User: The target is an ABM domain-containing protein from Novosphingobium.

Target sequence: MAIGGLVRLVPKPGAEAELLERVRDIVEDVRGEPGNVVAYVLRDDANPDDVLMFELFADDAAIAAHRAAPHSHEKGPKIAALLAKPMESQFVETRESLG

Starting minibinder: MKYDALIIFDDDGDKVRLAFLDEDGDVSIIPPEFKLSELDSEELKEVERIIVFDPKTKTVYPALKEGFEELEEKLDEFPEERREVLEEVIKRAQ

This is the structural model for those sequences.
Amino acid sequence: MAIGGLVRLVPKPGAEAELLERVRDIVEDVRGEPGNVVAYVLRDDANPDDVLMFELFADDAAIAAHRAAPHSHEKGPKIAALLAKPMESQFVETRESLG
Amino acid sequence: MKYDALIIFDDDGDKVRLAFLDEDGDVSIIPPEFKLSELDSEELKEVERIIVFDPKTKTVYPALKEGFEELEEKLDEFPEERREVLEEVIKRAQ
């Protein structure tokens, strides 16, 4: 069963380009995780400076491995430092219903 | 070039957001009000993988791998209340 959701990252003024670059970088690492189903970097036309991430993981073990991954620990705090406010997460359990 | 498409239902399910993903993963989320005249039909023809997400029911549907033709073939696998909006997207892709 896939688990994931949509996360919104709101940059501090002046950090917009660096946030996008860092998010693109970590998303490539996330796509390399054995338990990752998809990872997308999205933009929002109504809020063009914001960065969205749509991520799905195969199960709870995949999520745990993602949180423990070296890239999460090494790159996550640098991304957090660029945010004007805490991540707005709609990271909820999503399940395939026709799968 | 083939694209992934992410279709996201709104809360009521009568509109969608459509996002295209190229090899760099950069896309725009189309606002919930879907204007078919603004959609580039040539980009729709380049879509191969489709992921459908319903945030209200927390459902991710099985990925479609053969574009909008497969979505049309499998339309009856989606809830009846979602089919009309998906038909509008499919019509535009033809």
């Amino acid at each position: 069963m896939a688990i994931g959701g949509l996360v919104r990252l709101v940059p501090k003024p002046g950090a917009e380009a660096e946030l996008l670059e860092r998010v693109r970088d970590i998303v490539e690492d996330v796509r390399g995780e054995p338990g990752n189903v998809v990872a997308y970097v999205l933009r929002d036309d109504a809020n063009p400076d914001d960065v969205l991430m749509f991520e799905l993981f195969a199960d709870d073990a995949a999520i745990a491995a993602h949180r423990a991954a070296p890239h999460s620990h090494e790159k996550g705090p640098k991304i957090a430092a660029l945010l004007a406010k805490p991540m707005e997460s709609q990271f909820v359990e999503t399940r395939e219903s026709l799968g | 070039m083939k694209y992934d498409a992410l279709i996201i239902f709104d809360d009521d399910g009568d509109k969608v957001r459509l996002a295209f993903l190229d090899e760099d993963g950069d896309v725009s989320i189309i606002p919930p009000e879907f204007k078919l005249s603004e959609l580039d039909s040539e980009e729709l023809k380049e879509v191969e993988r489709i992921i459908v997400f319903d945030p209200k029911t927390k459902t991710v549907y099985p990925a479609l791998k053969e574009g909008f033709e497969e979505l049309e073939e499998k339309l009856d696998e989606f809830p009846e209340e979602r089919r009309e909006v998906l038909e509008e997207v499919i019509k535009r892709a033809q």

All structures and binding effects here are computed predictions, not measurements.

What do Leu6Ile and Phe53Leu do to the binder?

Reply: The variant is expected to be a weaker binder than the starting design, which remains the template. Both original side chains pack against target Phe54. The variant has no reliable pose, so its contacts cannot explain the result.

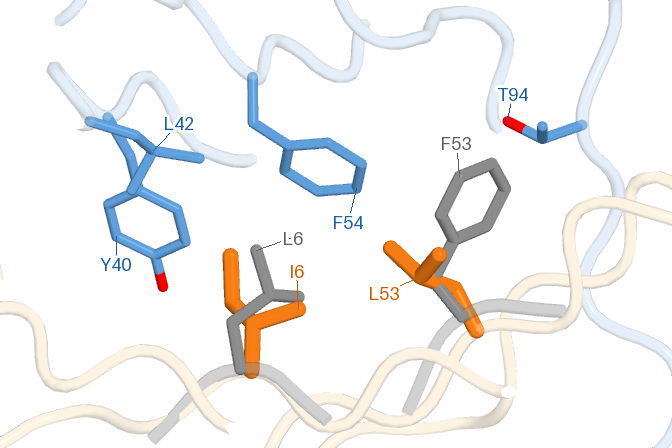
Phe53Leu and Leu6Ile overlaid on the earlier pose near target Tyr40 and Phe54, with old side chains gray, new ones orange and target residues blue. Only one of the repeated predictions is pictured each time, with dashes for its possible hydrogen bonds; the text counts only contacts that most of the models share.

User: And Leu6Val, Ile29Asp and Arg49Gln?

Reply: The calculation disfavors them. Leu6 rests on target Phe54, while Ile29 and Arg49 only graze the target. The new pose is too uncertain to interpret.

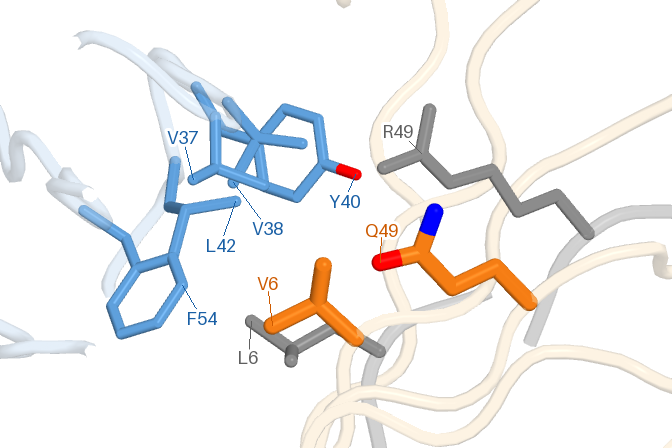
Leu6Val and Arg49Gln near target Val38, Tyr40 and Phe54.

User: What about Arg49Lys, Thr59Gln and Tyr61Leu?

Reply: This set underperforms in silico. Of the original residues, only Tyr61 makes substantial contact, against target Leu98. Again, no dependable pose emerges.

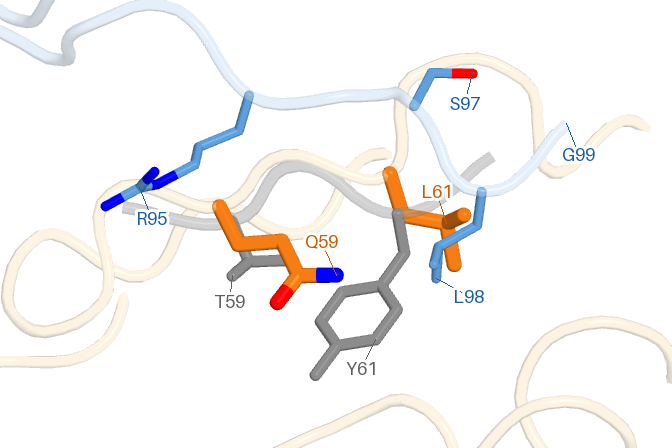
Thr59Gln and Tyr61Leu near target Arg95 and Leu98.

User: How do Asp24Asn, Pro62Glu and Leu64Lys fare?

Reply: They are strongly favored by the calculation and become the template. Pro62 lay against target Leu98 and Gly99. In a shifted pose, Glu62 forms a salt bridge with target Arg95 and backbone hydrogen bonds with Glu96 and Leu98. Unlike proline, glutamate has a backbone NH, which may help the strands pair. Asn24 and Lys64 merely brush the target, though no change is tested alone.

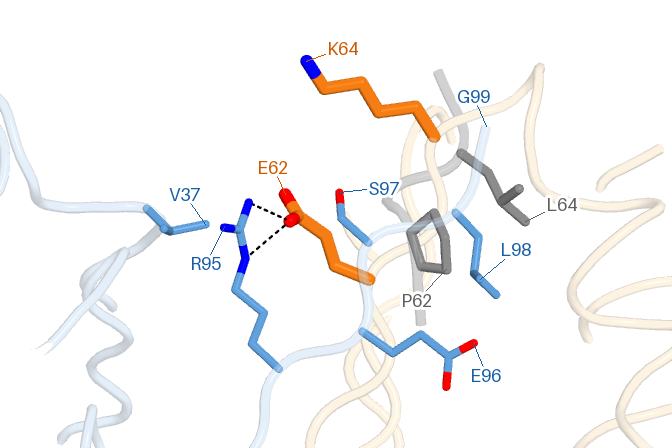
Pro62Glu and Leu64Lys beside target Arg95, Glu96 and Leu98.

User: What happens with Leu6Gln and Leu71Val?

Reply: Weaker binding is predicted. Position 6 trades the target's hydrophobic Leu42 and Phe54 for Tyr40. Val71 still meets target Leu98, but nearby binder Glu70 loses its hold on the target's tail.

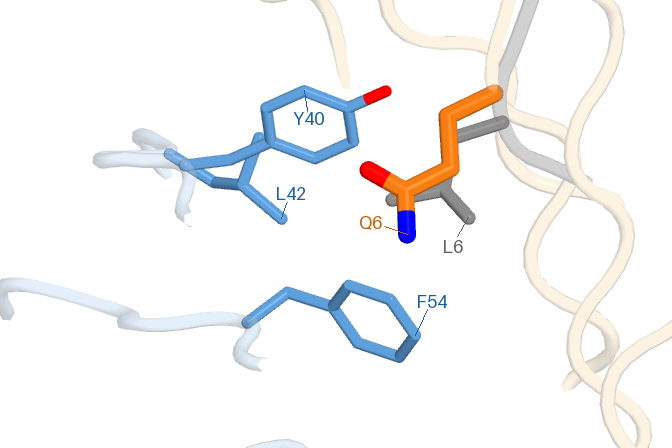
Leu6Gln near target Tyr40, Leu42 and Phe54.

User: And Leu6Pro with Val27Thr?

Reply: The calculation sees about a tie, and the template stays. Pro6 also trades target Leu42 and Phe54 for Tyr40, so that exchange alone probably does not explain the previous step. Thr27 lets go of target Leu42, while binder Glu62 gains a possibly compensating hydrogen bond to target Ser97.

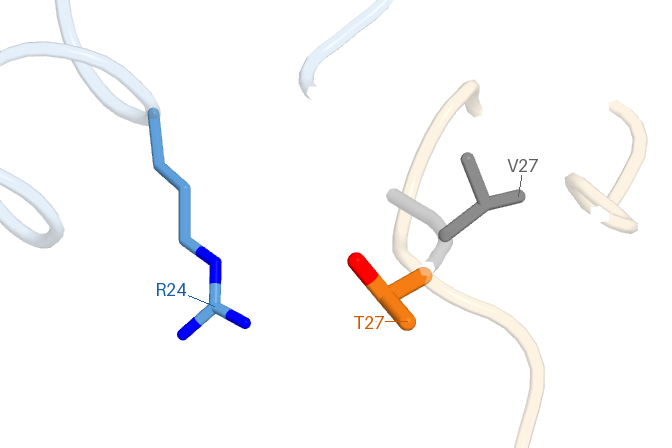
Val27Thr near target Arg24, with the old binder overlaid on the new pose.

User: What about Gly25Lys, Arg49Leu and Glu62Pro?

Reply: In silico, they underperform. The pose shifts: Lys25 loses glycine's backbone pairing with target Val41, and Leu49 lacks arginine's hydrogen bond to target Tyr40. Pro62 packs against target Leu56 and Thr94 but gives up the Arg95 salt bridge and Glu96 pairing.

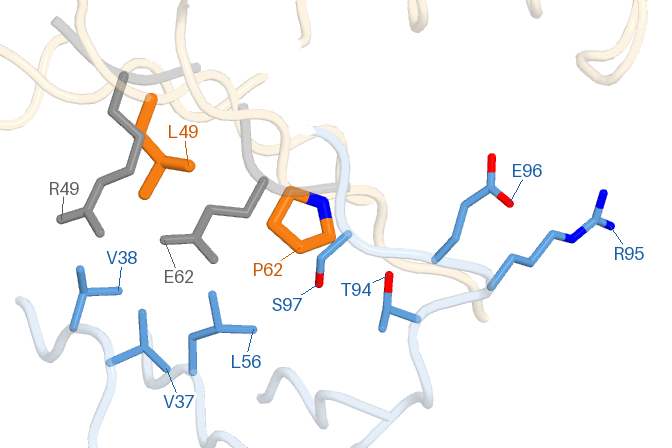
Glu62Pro and Arg49Leu near target Val38, Leu56 and Arg95.

User: How about Phe53Leu with Glu62Ile?

Reply: This pair is disfavored in the calculation. Ile62 keeps the backbone pairing but cannot form a salt bridge with target Arg95. The smaller Leu53 retains target Phe54 yet no longer reaches Gln90 or Val92. Either loss could matter.

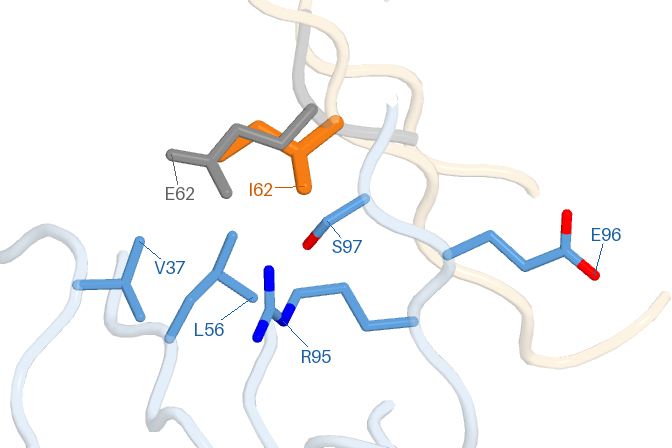
Glu62Ile beside target Leu56 and Arg95.

User: What do Leu21Val and Pro32Ser do?

Reply: They yield what is expected to be a stronger binder, now the template. Val21 keeps target Tyr40 but releases Leu42. Where Pro32 had no lasting contact, Ser32 hydrogen-bonds to target Asp45 and lies against Ala46, plausibly because a small polar residue suits this acidic loop.

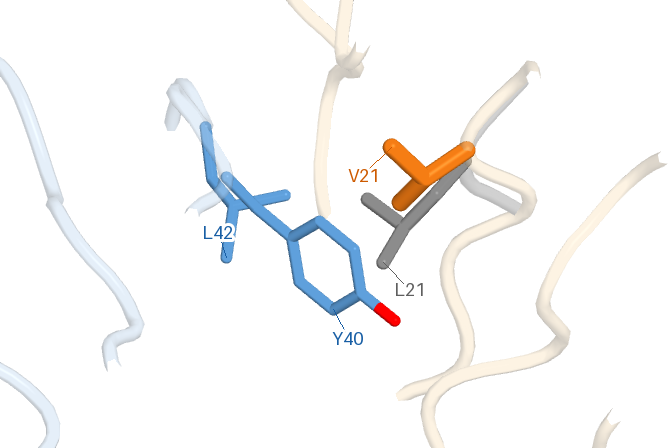
Leu21Val near target Tyr40 and Leu42.

User: And Arg17Ile with Ala63Leu?

Reply: The variant underperforms the template in silico. Ile17 removes a positive charge near target Arg8, and Leu63 packs against target Leu98. Both look helpful, but binder Ser32 loses its hydrogen bonds to target Asp45, which may outweigh them.

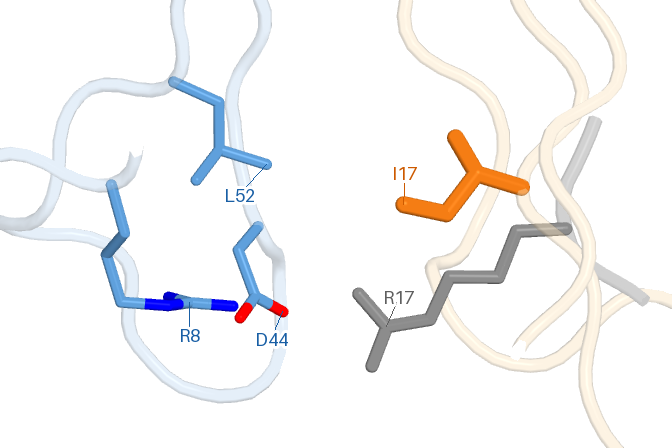
Arg17Ile near target Arg8 and Asp44.

User: What about Asp11Glu and Pro55Lys?

Reply: The calculation favors them, and they join the template. Glu11 loses aspartate's hydrogen bond to target Gln90, while Lys55 rests against Gln90 as proline did. These contacts do not explain the gain, although binder Asp26 recovers a salt bridge with target Arg24.

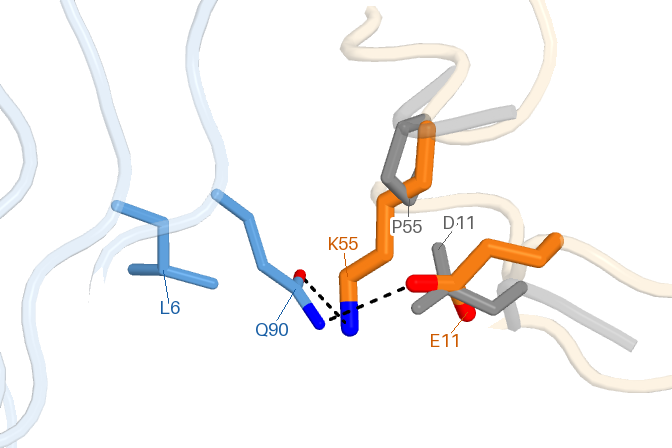
Pro55Lys and Asp11Glu near target Leu6 and Gln90.

User: How do Ala19Tyr, Val27Ser and Glu72Leu fare?

Reply: They outperform the template in silico and are carried forward. Tyr19 reaches where alanine did not, covering target Leu42 and hydrogen-bonding to the Arg43 backbone. Position 27 exchanges packing against target Arg24, Val41 and Arg43 for contact with Leu42 and hydrogen bonds to the Val41 backbone. Both hydroxyls seem suited to this exposed strand edge. Position 72 stays off the interface, and binder Arg17 gains a salt bridge with target Asp45.

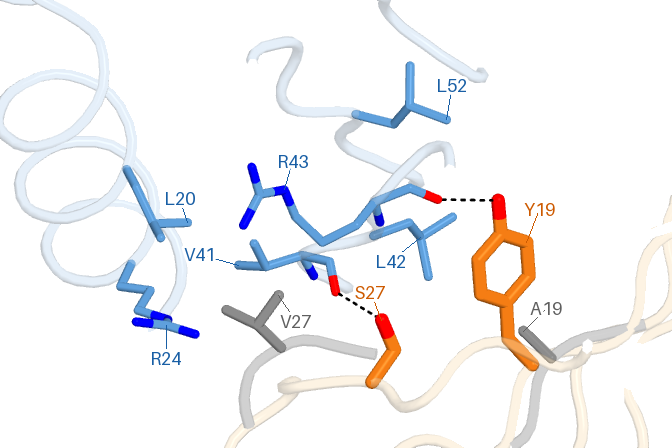
Val27Ser and Ala19Tyr beside target Val41, Leu42 and Arg43.

User: And Val60Met with Lys74Arg?

Reply: The expectation is a weaker binder. Met60 keeps its backbone pairing but swaps target Val92 for Phe54. Arg74 preserves the salt bridge to target Glu96 while losing lysine's packing against Leu98.

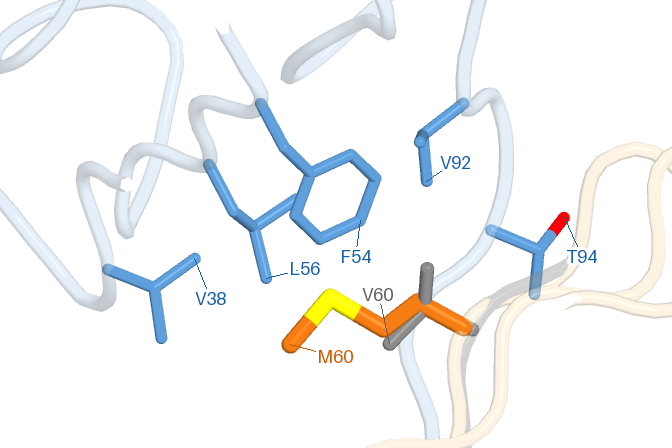
Val60Met near target Phe54, Leu56 and Val92.

User: What happens with Val21Leu and Glu62Asp?

Reply: The calculation disfavors this combination. Asp62 retains the salt bridge to target Arg95 but drops the Ser97 hydrogen bond, perhaps for lack of reach. Leu21 regains target Leu42, while binder Ser27 loses its backbone pairing with target Val41.

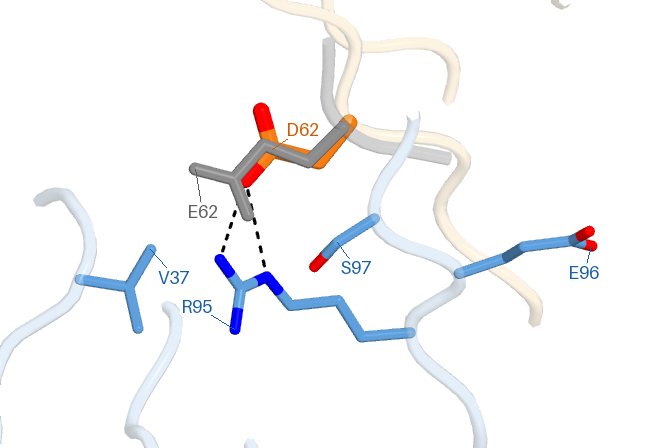
Glu62Asp beside target Arg95 and Ser97.

User: What about Ser27Glu, Ile29Ser and Glu62Met?

Reply: The result is expected to be a much weaker binder. Glu27 loses the hydrogen bonds to target Val41, and Ser29 scarcely reaches Arg43. Met62 contacts target Val37 but forfeits the polar links to Arg95 and Ser97. Loosening both paired strands together may explain the large drop.

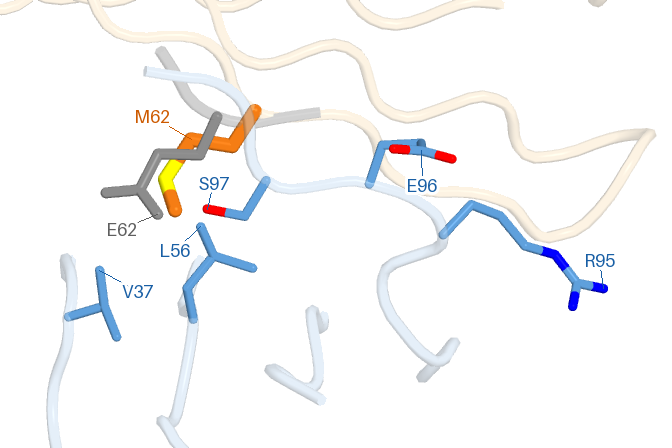
Glu62Met near target Val37, Arg95 and Ser97.

User: And Glu11Met with Ala63Leu?

Reply: These underperform in silico. Before and after, the two positions only skim target Gln90 and Leu98, respectively. The cost may be indirect, since binder Glu70 and Lys74 lose their packing against target Leu98.

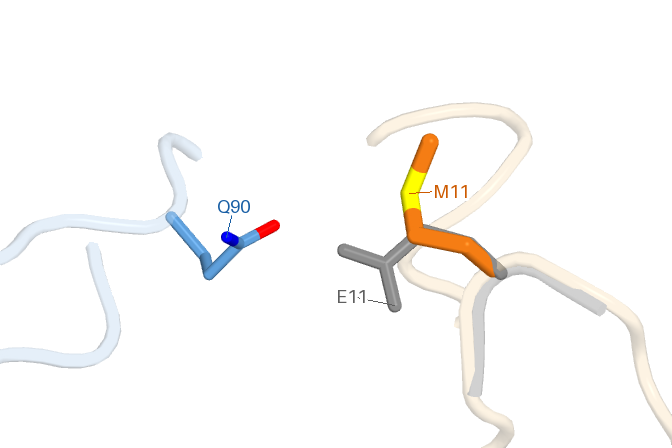
Glu11Met near target Gln90.

User: How about Val21Leu with Lys55Ala?

Reply: Predicted binding weakens. The positions keep their respective partners, target Tyr40 and Gln90, so local contacts explain little. Elsewhere, binder Arg17 loses its salt bridge to target Asp45, and binder Gly25 its pairing with target Val41.

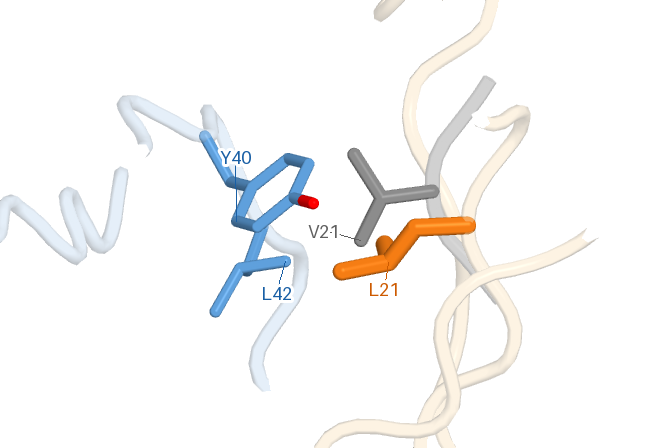
Val21Leu beside target Tyr40 and Leu42.

User: What do Phe53Met, Thr59Tyr and Val60Ile do?

Reply: They are disfavored by the calculation. Met53 exchanges target Gln90 for Leu6, and Tyr59 loses threonine's contact with target Thr94. Ile60 adds packing against target Gly4 and Phe54 but loses backbone pairing with Thr94 and Glu96, suggesting that bulkier residues here disturb the strand.

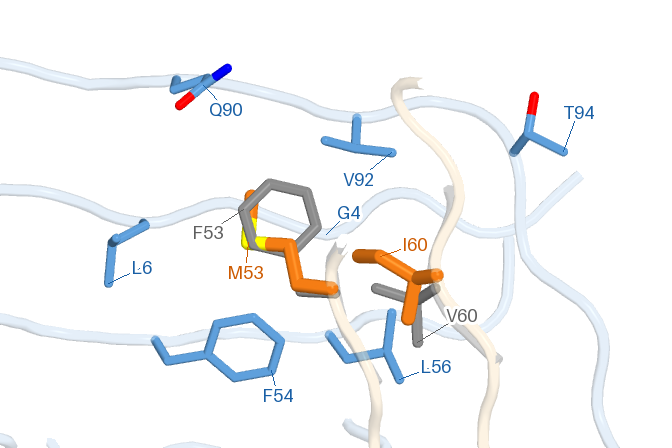
Val60Ile and Phe53Met near target Phe54, Gln90 and Thr94.

User: Which design is best overall, and what does this target want?

Reply: The template reached with Ala19Tyr, Val27Ser and Glu72Leu is best. It has a confidently modelled interface and is expected to be a much stronger binder than the start.

Final sequence: MKYDALIIFDEDGDKVRLYFVDENGDSSIIPSEFKLSELDSEELKEVERIIVFDKKTKTVYEAKKEGFEELLEKLDEFPEERREVLEEVIKRAQ

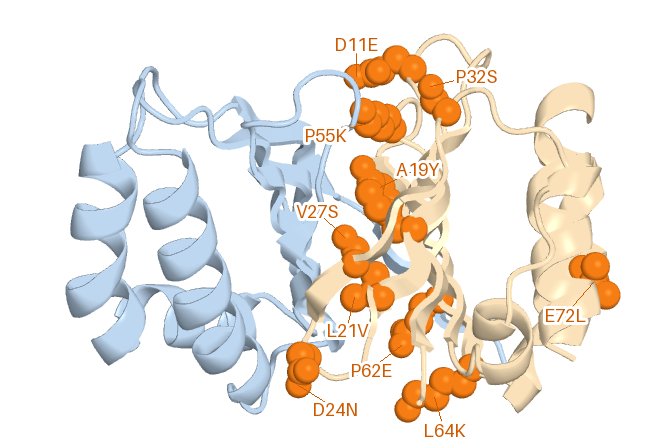
The final complex, with the target pale blue, the binder pale orange and side chains that differ from the start as orange spheres.

The predictions favor backbone pairing along two target strands, though changes came in groups, so individual preferences are inferences. Binder Lys58, Val60 and Glu62 pair with the target's Glu93 to Leu98 stretch. Position 60 suits a compact hydrophobic side chain, and 62 a glutamate that reaches target Arg95 and Ser97. Binder Gly25 and Ser27 pair with target Val41, where small residues appear to fit, with Tyr19 alongside offering a ring and a hydroxyl.

Between these strands, the models favor hydrophobic binder residues: Leu6, Val21, Ile51 and Phe53 cover the target's Tyr40, Leu42 and Phe54 patch, while Leu71 meets target Leu98. Complementary charges line the rim, with binder Arg17 facing target Asp44 and Asp45, binder Asp26 facing target Arg24, and binder Lys74 facing target Glu96.

The predictions argue against replacing binder Glu62 or Phe53, enlarging positions 21, 60 or 63, and adding packing at the expense of backbone hydrogen bonds.